# Editing a minibinder against a Burkholderiaceae sulfotransferase domain

A histidine stood out at the binding site, flanked on its helix by a proline, a glycine and a cysteine. The target was a sulfotransferase domain superfamily protein from Burkholderiaceae, and the binder was a 75-residue minibinder. All structures were predicted, and every binding outcome was computed from them rather than measured.

Target sequence: MFILFGSPRSGTTLFKEALNLHSGIFIPNQTTFISPIAHVLGCISDWAVARRLIVEIITSADDFAEVLQPYISAAEVETAVTGAEPTLAGVLSAIYARMAHNTGRRIGGDKTPDDLLSIRKLEQVGLLDSDLRFLHIVRDVRGALSSLKHVSWAPTGIEEYFPRLWNYTNLHLFKTMHARDNYLLVRYEDLVDDPRRVLGQASEFLGLPFEEAMLDSTNRAPALRYDQSHLNLSRPFLAERANSWKHELAPDFQSHCENTAHEALQEFGYL

Starting binder sequence: MLKEYTYFIEIHVLTENEDGELTASFKFKLVKTEKEALELAEKYKKEALDKGAKLVEVDIYKLPSKKIETVSAIS

Modelled complex:
């Protein structure tokens, strides 16, 4: 199993949809059960009690019928969880291995929520210390902030804290994981500029050969095309959009990003 | 099983260290009722702000996995 991580507006959905075009890769749509499972495992030491509650959480979630049930039955969830290692990584690995098997795929993965606050949760629940593979996509904070200001759900005043949180979150993950063999960092700018190379690298990291289907923008998530925050999913990889912040983001916001996110910008080769 | 663990809250707090860098903390609590969850969320928000937090976000979930409320502040 693998985890795809990216802070908001870093192209995590684009990367997920491109990966999901690979015949050997399975990434379900949005899942809601990782945090509740982590809570159960953190609060209930009796595995017999914990595993029963975990099964109930997964099979009773609102999204089970739409997201998971096409790929795994409630009975299979119970069998997978009962036989799993009593850790978050163990439970997730068992469930995603079953879904991958049921769909004829080689590896299952999950895209973490695009939030700036989740990295300490992922660390505290033992996910970062696991042997799961981590794909980390990063985007220049100036591009991410420019993208964020165009969406209707963006909170007023977010531009003050977004670069600081982007700097903290992406550096924390990188510093924790970069020396390990189960971690791969990619840049959004490289994905859109040279998608064959980046998707080839990601496929090799997942133990798979590259597939040409991963470049086909016409098959990416058609239902998401009408969402304002996902309008670009059905389009070709567009390298010029990676640089549009240079003229779209106000100079004062560019300077604020450079000052407050300097360390991460330098580390990831944006400065 | 859900009767004993009907709700949980996730508390995210950002503070600024002596070097001016943001640091994050996370904790979670299980609670039995929505009223208790809301009261505890407001309590953690106040405690975090009183300690000089730059941002506090308390998310309230109803098991199995539905987020029902967020209690937050930016200072």
């Amino acid at each position: 199993m693998f985890i795809l991580f990216g802070s908001p507006r870093s192209g995590t959905t684009l990367f997920k949809e491109a990966l999901n075009l690979h015949s050997g890769i399975f990434i379900p749509n949005q899942t809601t059960f990782i945090s509740p499972i982590a809570h159960v495992l953190g609060c209930i030491s009796d595995w017999a009690v914990a595993r029963r509650l975990i099964v109930e959480i997964i099979t009773s979630a609102d999204d089970f019928a739409e997201v998971l049930q096409p790929y795994i039955s409630a009975a299979e969830v119970e069998t997978a969880v009962t036989g799993a290692e009593p850790t978050l990584a163990g439970v997730l690995s068992a469930i995603y291995a079953r879904m991958a098997h049921n769909t004829g795929r080689r590896i299952g993965g999950d895209k973490t929520p695009d939030d700036l606050l989740s990295i300490r949760k992922l660390e505290q629940v033992g996910l970062l210390d696991s042997d799961l593979r981590f794909l980390h996509i990063v985007r220049d904070v100036r591009g991410a902030l420019s993208s964020l200001k165009h969406v209707s759900w963006a909170p007023t005043g977010i531009e003050e804290y977004f670069p600081r949180l982007w700097n903290y979150t992406n550096l924390h993950l990188f510093k924790t994981m970069h020396a390990r063999d189960n971690y791969l960092l990619v840049r959004y700018e490289d994905l859109v500029d040279d998608p064959r190379r980046v998707l080839g690298q990601a496929s090799e990291f997942l133990g798979l050969p590259f597939e040409e289907a991963m470049l086909d923008s016409t098959n990416r998530a058609p239902a998401l095309r009408y969402d304002q925050s996902h309008l670009n999913l059905s389009r070709p990889f567009l390298a010029e959009r990676a640089n549009s912040w240079k003229h779209e983001l106000a100079p004062d916001f560019q300077s604020h990003c450079e000052n407050t996110a300097h360390e991460a910008l330098q580390e990831f080769g944006y400065l | 099983m859900l009767k004993e663990y009907t709700y949980f809250i996730e508390i995210h707090v950002l503070t600024e260290n002596e070097d001016g860098e943001l640091t994050a903390s996370f904790k979670f609590k299980l609670v039995k009722t929505e009223k208790e969850a809301l009261e505890l969320a407001e309590k953690y928000k106040k405690e975090a702000l009183d300690k000089g937090a730059k941002l506090v976000e308390v998310d309230i979930y109803k098991l199995p996995s539905k987020k029902i409320e967020t209690v937050s502040a930016i200072s």

The starting binder laid two strands and its N-terminal loop across a largely helical surface, running from the target's L53 past H39 and K121 to R164 and Y168. Each new design was made from the best so far, called the working design, and compared with it.

## 1. E10W/F28K

E10W/F28K was predicted to be harmful. On the binder's first strand, E10 had hydrogen-bonded to the target's S35 and formed a salt bridge with K121. On the second, F28 had rested against the target's H39, G42 and C43. The variant could not be placed reliably. Losing either the charge pair or the aromatic packing might have been responsible, and neither edit was kept.

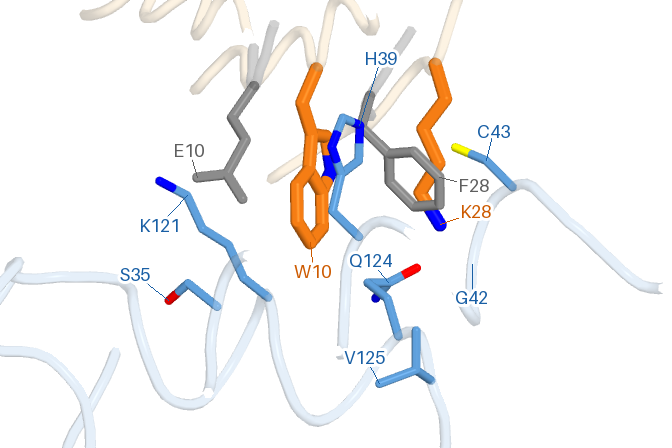
E10W/F28K near the target's S35, H39, C43 and K121, with old side chains in gray, new ones in orange and target residues in blue. Each close-up shows one of several predicted models, with close polar atoms joined by dashes; some don't hold up in repeat predictions, and the text doesn't count them.

## 2. T23V/K29R

With T23V/K29R, predicted affinity fell sharply. Both positions lay on the binder's second strand, where T23 had only grazed the target's Y168 and K29 had made no consistent contact. No dependable binding arrangement emerged, which these sparse contacts did not explain. The starting binder remained the working design.

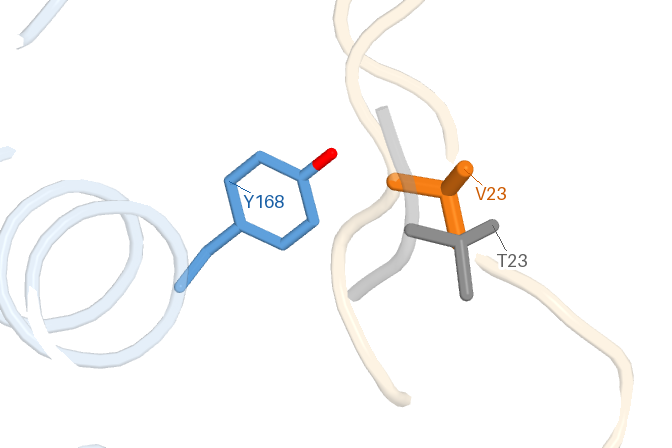
T23V beside the target's Y168.

## 3. A24N

A24N underperformed badly in silico and was discarded. The binder's A24, also on the second strand, had lain against the target's Y168 while its backbone hydrogen-bonded to R120. With asparagine, the modelled complex became uncertain. The larger, polar side chain probably did not fit where the backbone came so close to the target.

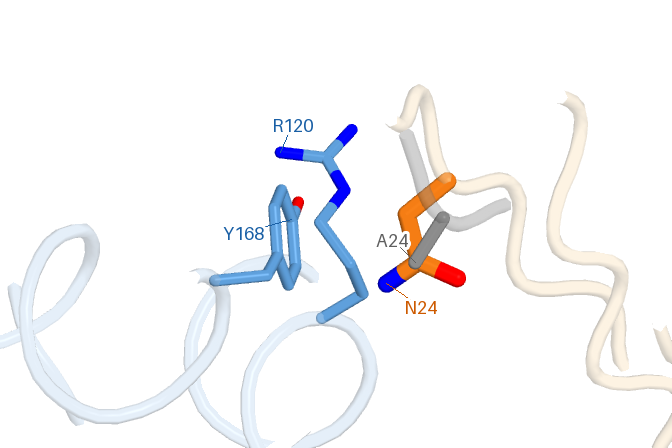
A24N laid onto the earlier design's pose, with the target's R120 and Y168.

## 4. L14K/F28W

L14K/F28W was expected to be a much weaker binder. The binder's first-strand L14 had made hydrophobic contact with the target's L165, and F28 had covered H39, G42 and C43. The variant had no reliable placement and was dropped. A charge beside leucine or a bulkier ring against the helix could each have been costly, but their effects were not separated.

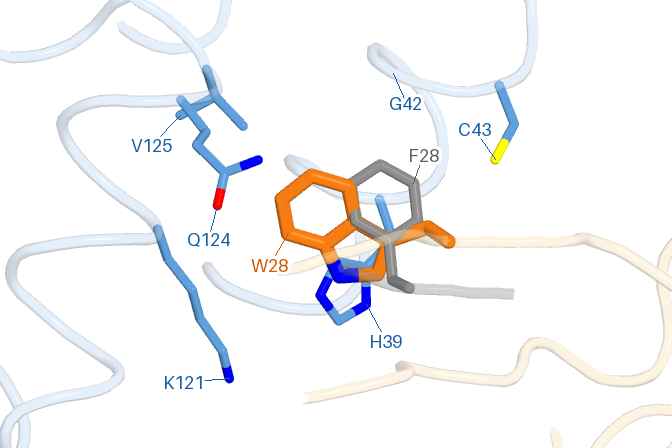
F28W near the target's H39, G42 and C43.

## 5. F26E

F26E came out far behind in the prediction. The ring of the binder's F26, on the second strand, had nestled among the target's R120, K121 and Q124. Glutamate might have seemed a match for those basic neighbours, yet it yielded no convincing complex. The position apparently needed a broad ring against their long side chains more than an opposite charge, and F26 was retained.

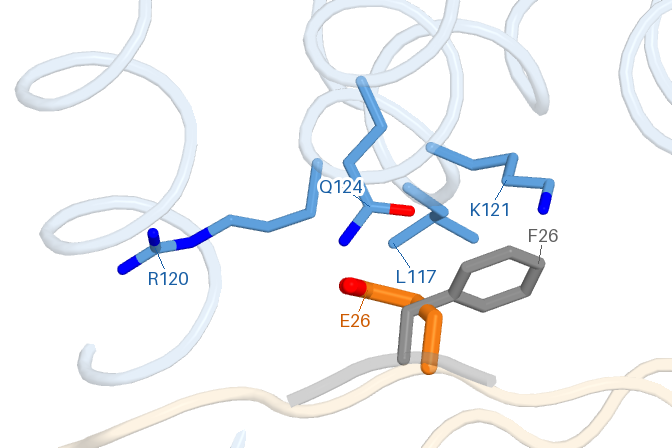
F26E among the target's L117, R120, K121 and Q124.

## 6. A24G

A24G was predicted to be helpful and became the working design. Glycine gave up alanine's contact with the target's Y168 but kept the backbone hydrogen bond to R120. Elsewhere, the binder's L14 now reached Y168, and E10 settled against K121. Together with A24N, this suggested a tight spot where removing the side chain let the sheet sit more favorably.

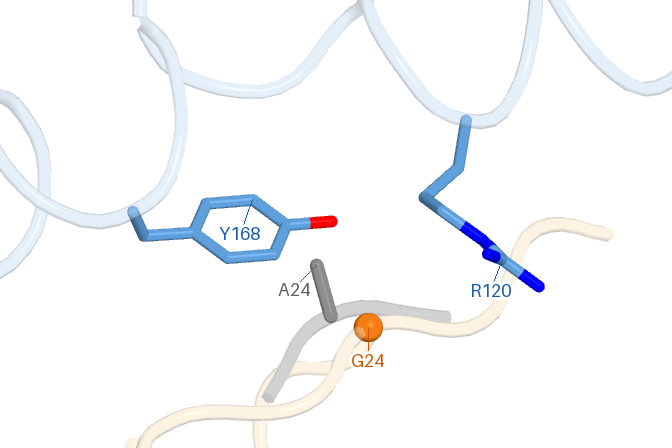
A24G beside the target's R120 and Y168.

## 7. K54Y

K54Y outperformed the working design in silico and was carried forward. On the binder's third strand, K54 had made no lasting target contact. Tyrosine brushed the target's Y161, R164 and L165, while the backbone of the binder's M1 lost its hydrogen bond to E56. A neutral ring may have suited this partly hydrophobic edge better than lysine, although such light contacts explained little.

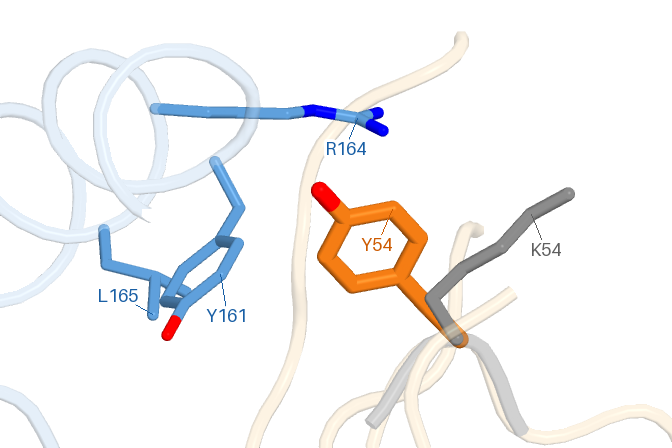
K54Y near the target's Y161, R164 and L165.

## 8. F8K

Predicted affinity fell steeply with F8K. The binder's F8, on the first strand, had leaned against the target's H39, and its replacement left the binder without a well-defined position. A flexible, charged lysine presumably could not supply the flat surface that phenylalanine had offered the histidine. The edit was set aside.

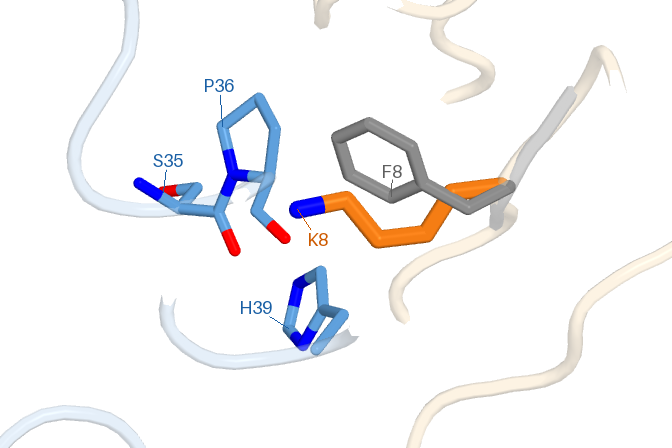
F8K laid onto the earlier design's pose, with the target's S35, P36 and H39.

## 9. S65Q

S65Q was predicted to be very harmful and was not kept. On the binder's fourth strand, S65 had lightly touched the target's T32, P36 and A61, whereas glutamine found no stable partner. The binder's neighbouring P64 also lost contact with the target's I57, and E10 no longer lay against K121. The longer side chain may have lacked room and displaced the binder.

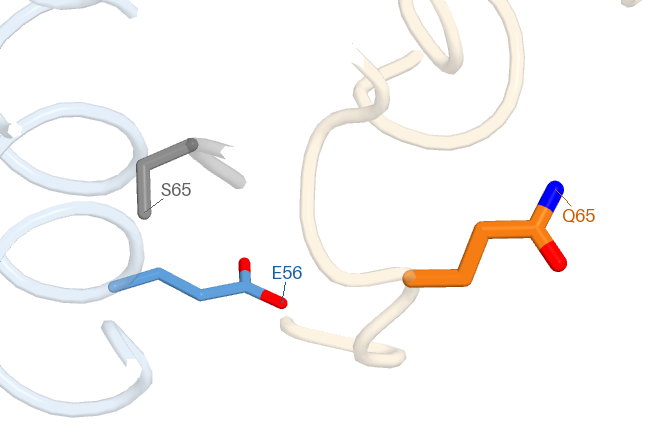
S65Q with the old binder laid onto the new pose, showing the target's E56.

## 10. E10K/Y54K

E10K/Y54K was expected to bind far more weakly and was rejected. The binder's E10 had hydrogen-bonded to the target's H39 and paired with K121, while Y54 had skimmed Y161, R164 and L165. The variant lacked a credible binding mode. Because Y54K merely restored the lysine of design 6, which had formed a modelled complex, this loss pointed to E10K. It probably turned the attraction to K121 into repulsion.

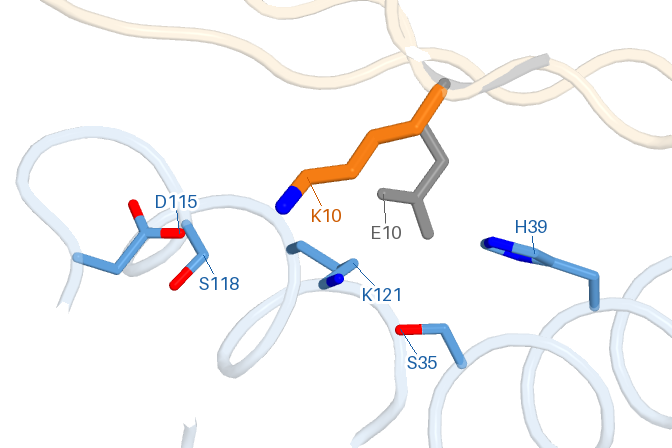
E10K laid onto the earlier design's pose, with the target's S35, H39, D115, S118 and K121.

## 11. L22A

L22A underperformed by a wide margin in silico, so leucine stayed. On the binder's second strand, L22 had fitted against the target's R164 and Y168, but alanine only grazed Y168. The target's R164 lost its salt bridge with the binder's E16 and its hydrogen bond to the G20 backbone. The binder's L14 traded L117 for R164 and L165, and the G24 backbone bonded to Y168, evidently without compensating. Leucine's bulk seemed to support the surrounding polar interactions.

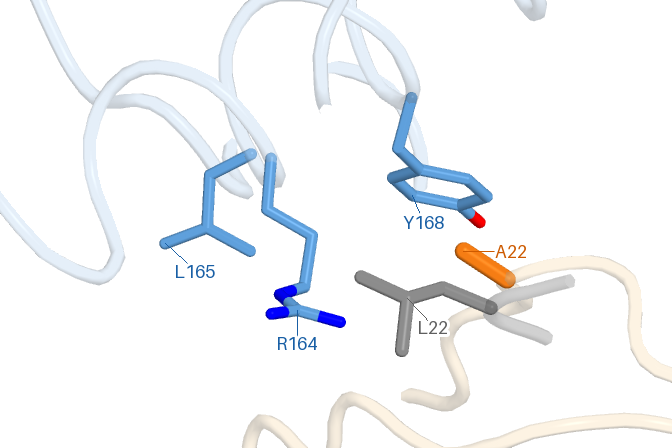
L22A beside the target's R164, L165 and Y168.

## 12. F26Y/S65G

F26Y/S65G came out ahead in the prediction and became the working design. The binder's Y26 preserved the ring contacts with the target's R120, K121 and Q124 and added a hydrogen bond to H39. G65 still skirted the target's T32 and P36, but no longer A61. The binder's L2 gained contact with I57, while P64 left S60. Keeping a ring at 26 and a small residue at 65 agreed with earlier results, but neither edit could be credited alone.

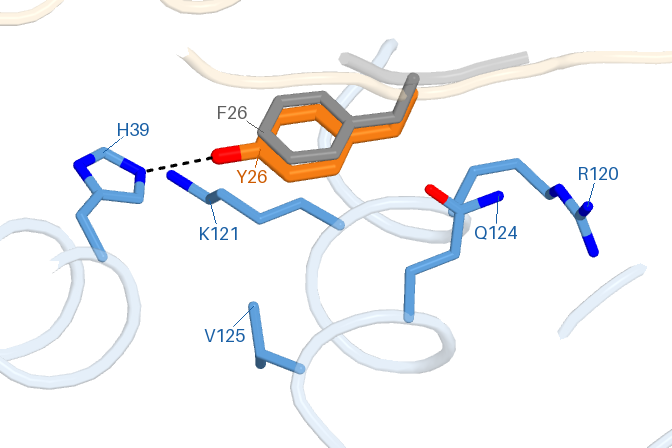
F26Y among the target's H39, R120, K121 and Q124.

## 13. F8W/T23Q

F8W/T23Q was predicted to be harmless, with no clear gain. The binder's W8 covered the target's P36 and H39 as phenylalanine had, and Q23, like threonine, only brushed Y168. The binder's M1 picked up I44, while E10 eased away from H39 and L30 from C43. A larger ring appeared to be tolerated at position 8, but the working design was left unchanged.

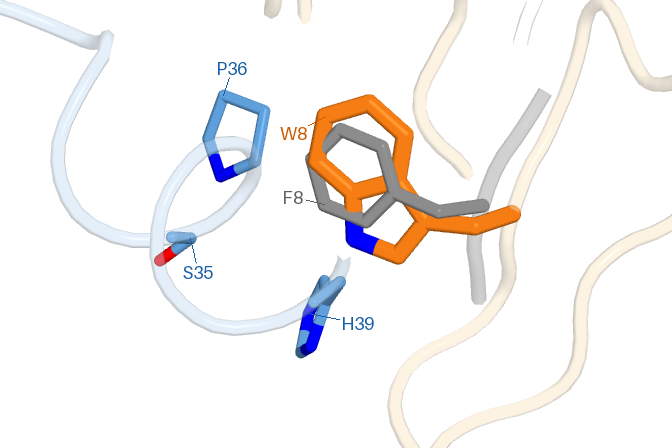
F8W beside the target's S35, P36 and H39.

## 14. F8W/F28R

Predicted affinity rose with F8W/F28R, and both edits were kept. The binder's W8 extended the old contact with the target's P36 and H39 to S35. Where F28 had touched H39 and C43, R28 lay along H39 and G42 and hydrogen-bonded to H39. The binder's M1 also took over from L2 against the target's E56 and I57, and L2 left L53. Arginine's flat, hydrogen-bonding tip may have suited the histidine, although this edit was never tried alone.

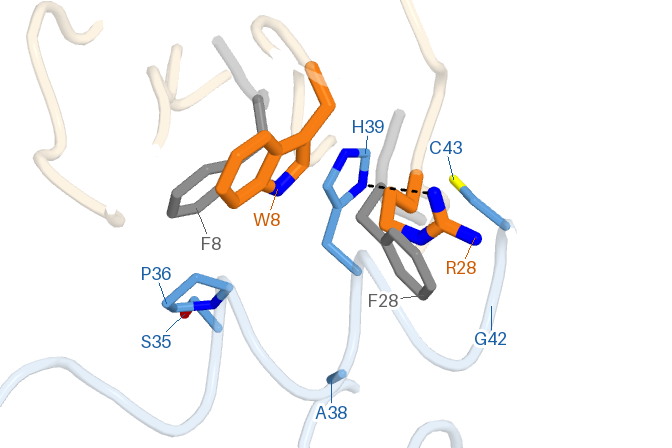
F8W/F28R around the target's S35, P36, H39, G42 and C43.

## The final design

Design 14 was the best overall, carrying F8W/A24G/F26Y/F28R/K54Y/S65G. It was expected to be a much stronger binder than the start, and its interface was predicted with confidence.

Final binder sequence: MLKEYTYWIEIHVLTENEDGELTGSYKRKLVKTEKEALELAEKYKKEALDKGAYLVEVDIYKLPGKKIETVSAIS

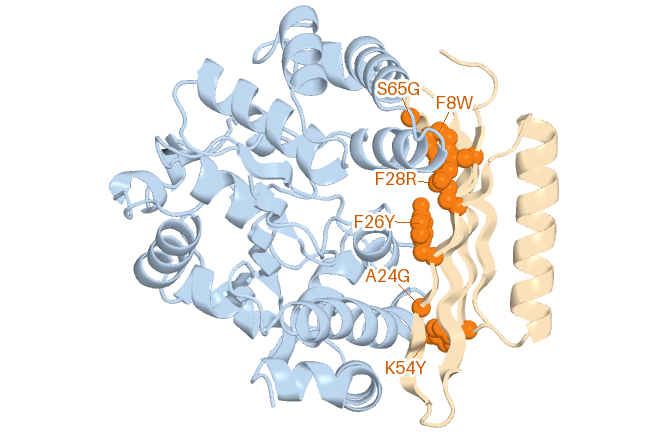
The final complex, with the target in pale blue, the binder in pale orange and side chains that differ from the start as orange spheres.

## What the predictions favored

The binder's first two strands carried most of the interface. The predictions favored aromatic rings at binder position 8, against the target's P36 and H39, and at 26, against R120, K121 and Q124. They also favored glutamate at 10 opposite K121, glycine at 24 beside R120, and leucine at 22 against R164 and Y168, with E16 pairing with R164 nearby.

Support was less direct for leucine at binder position 14 and arginine at 28, which were only varied in paired edits. Tyrosine at 54 was predicted to help despite making no firm contact, and position 65 appeared to need a small residue. The changes to avoid were a charge in place of the ring at 8 or 26, a positive charge at 10, a shortened side chain at 22, and added bulk at 24 or 65.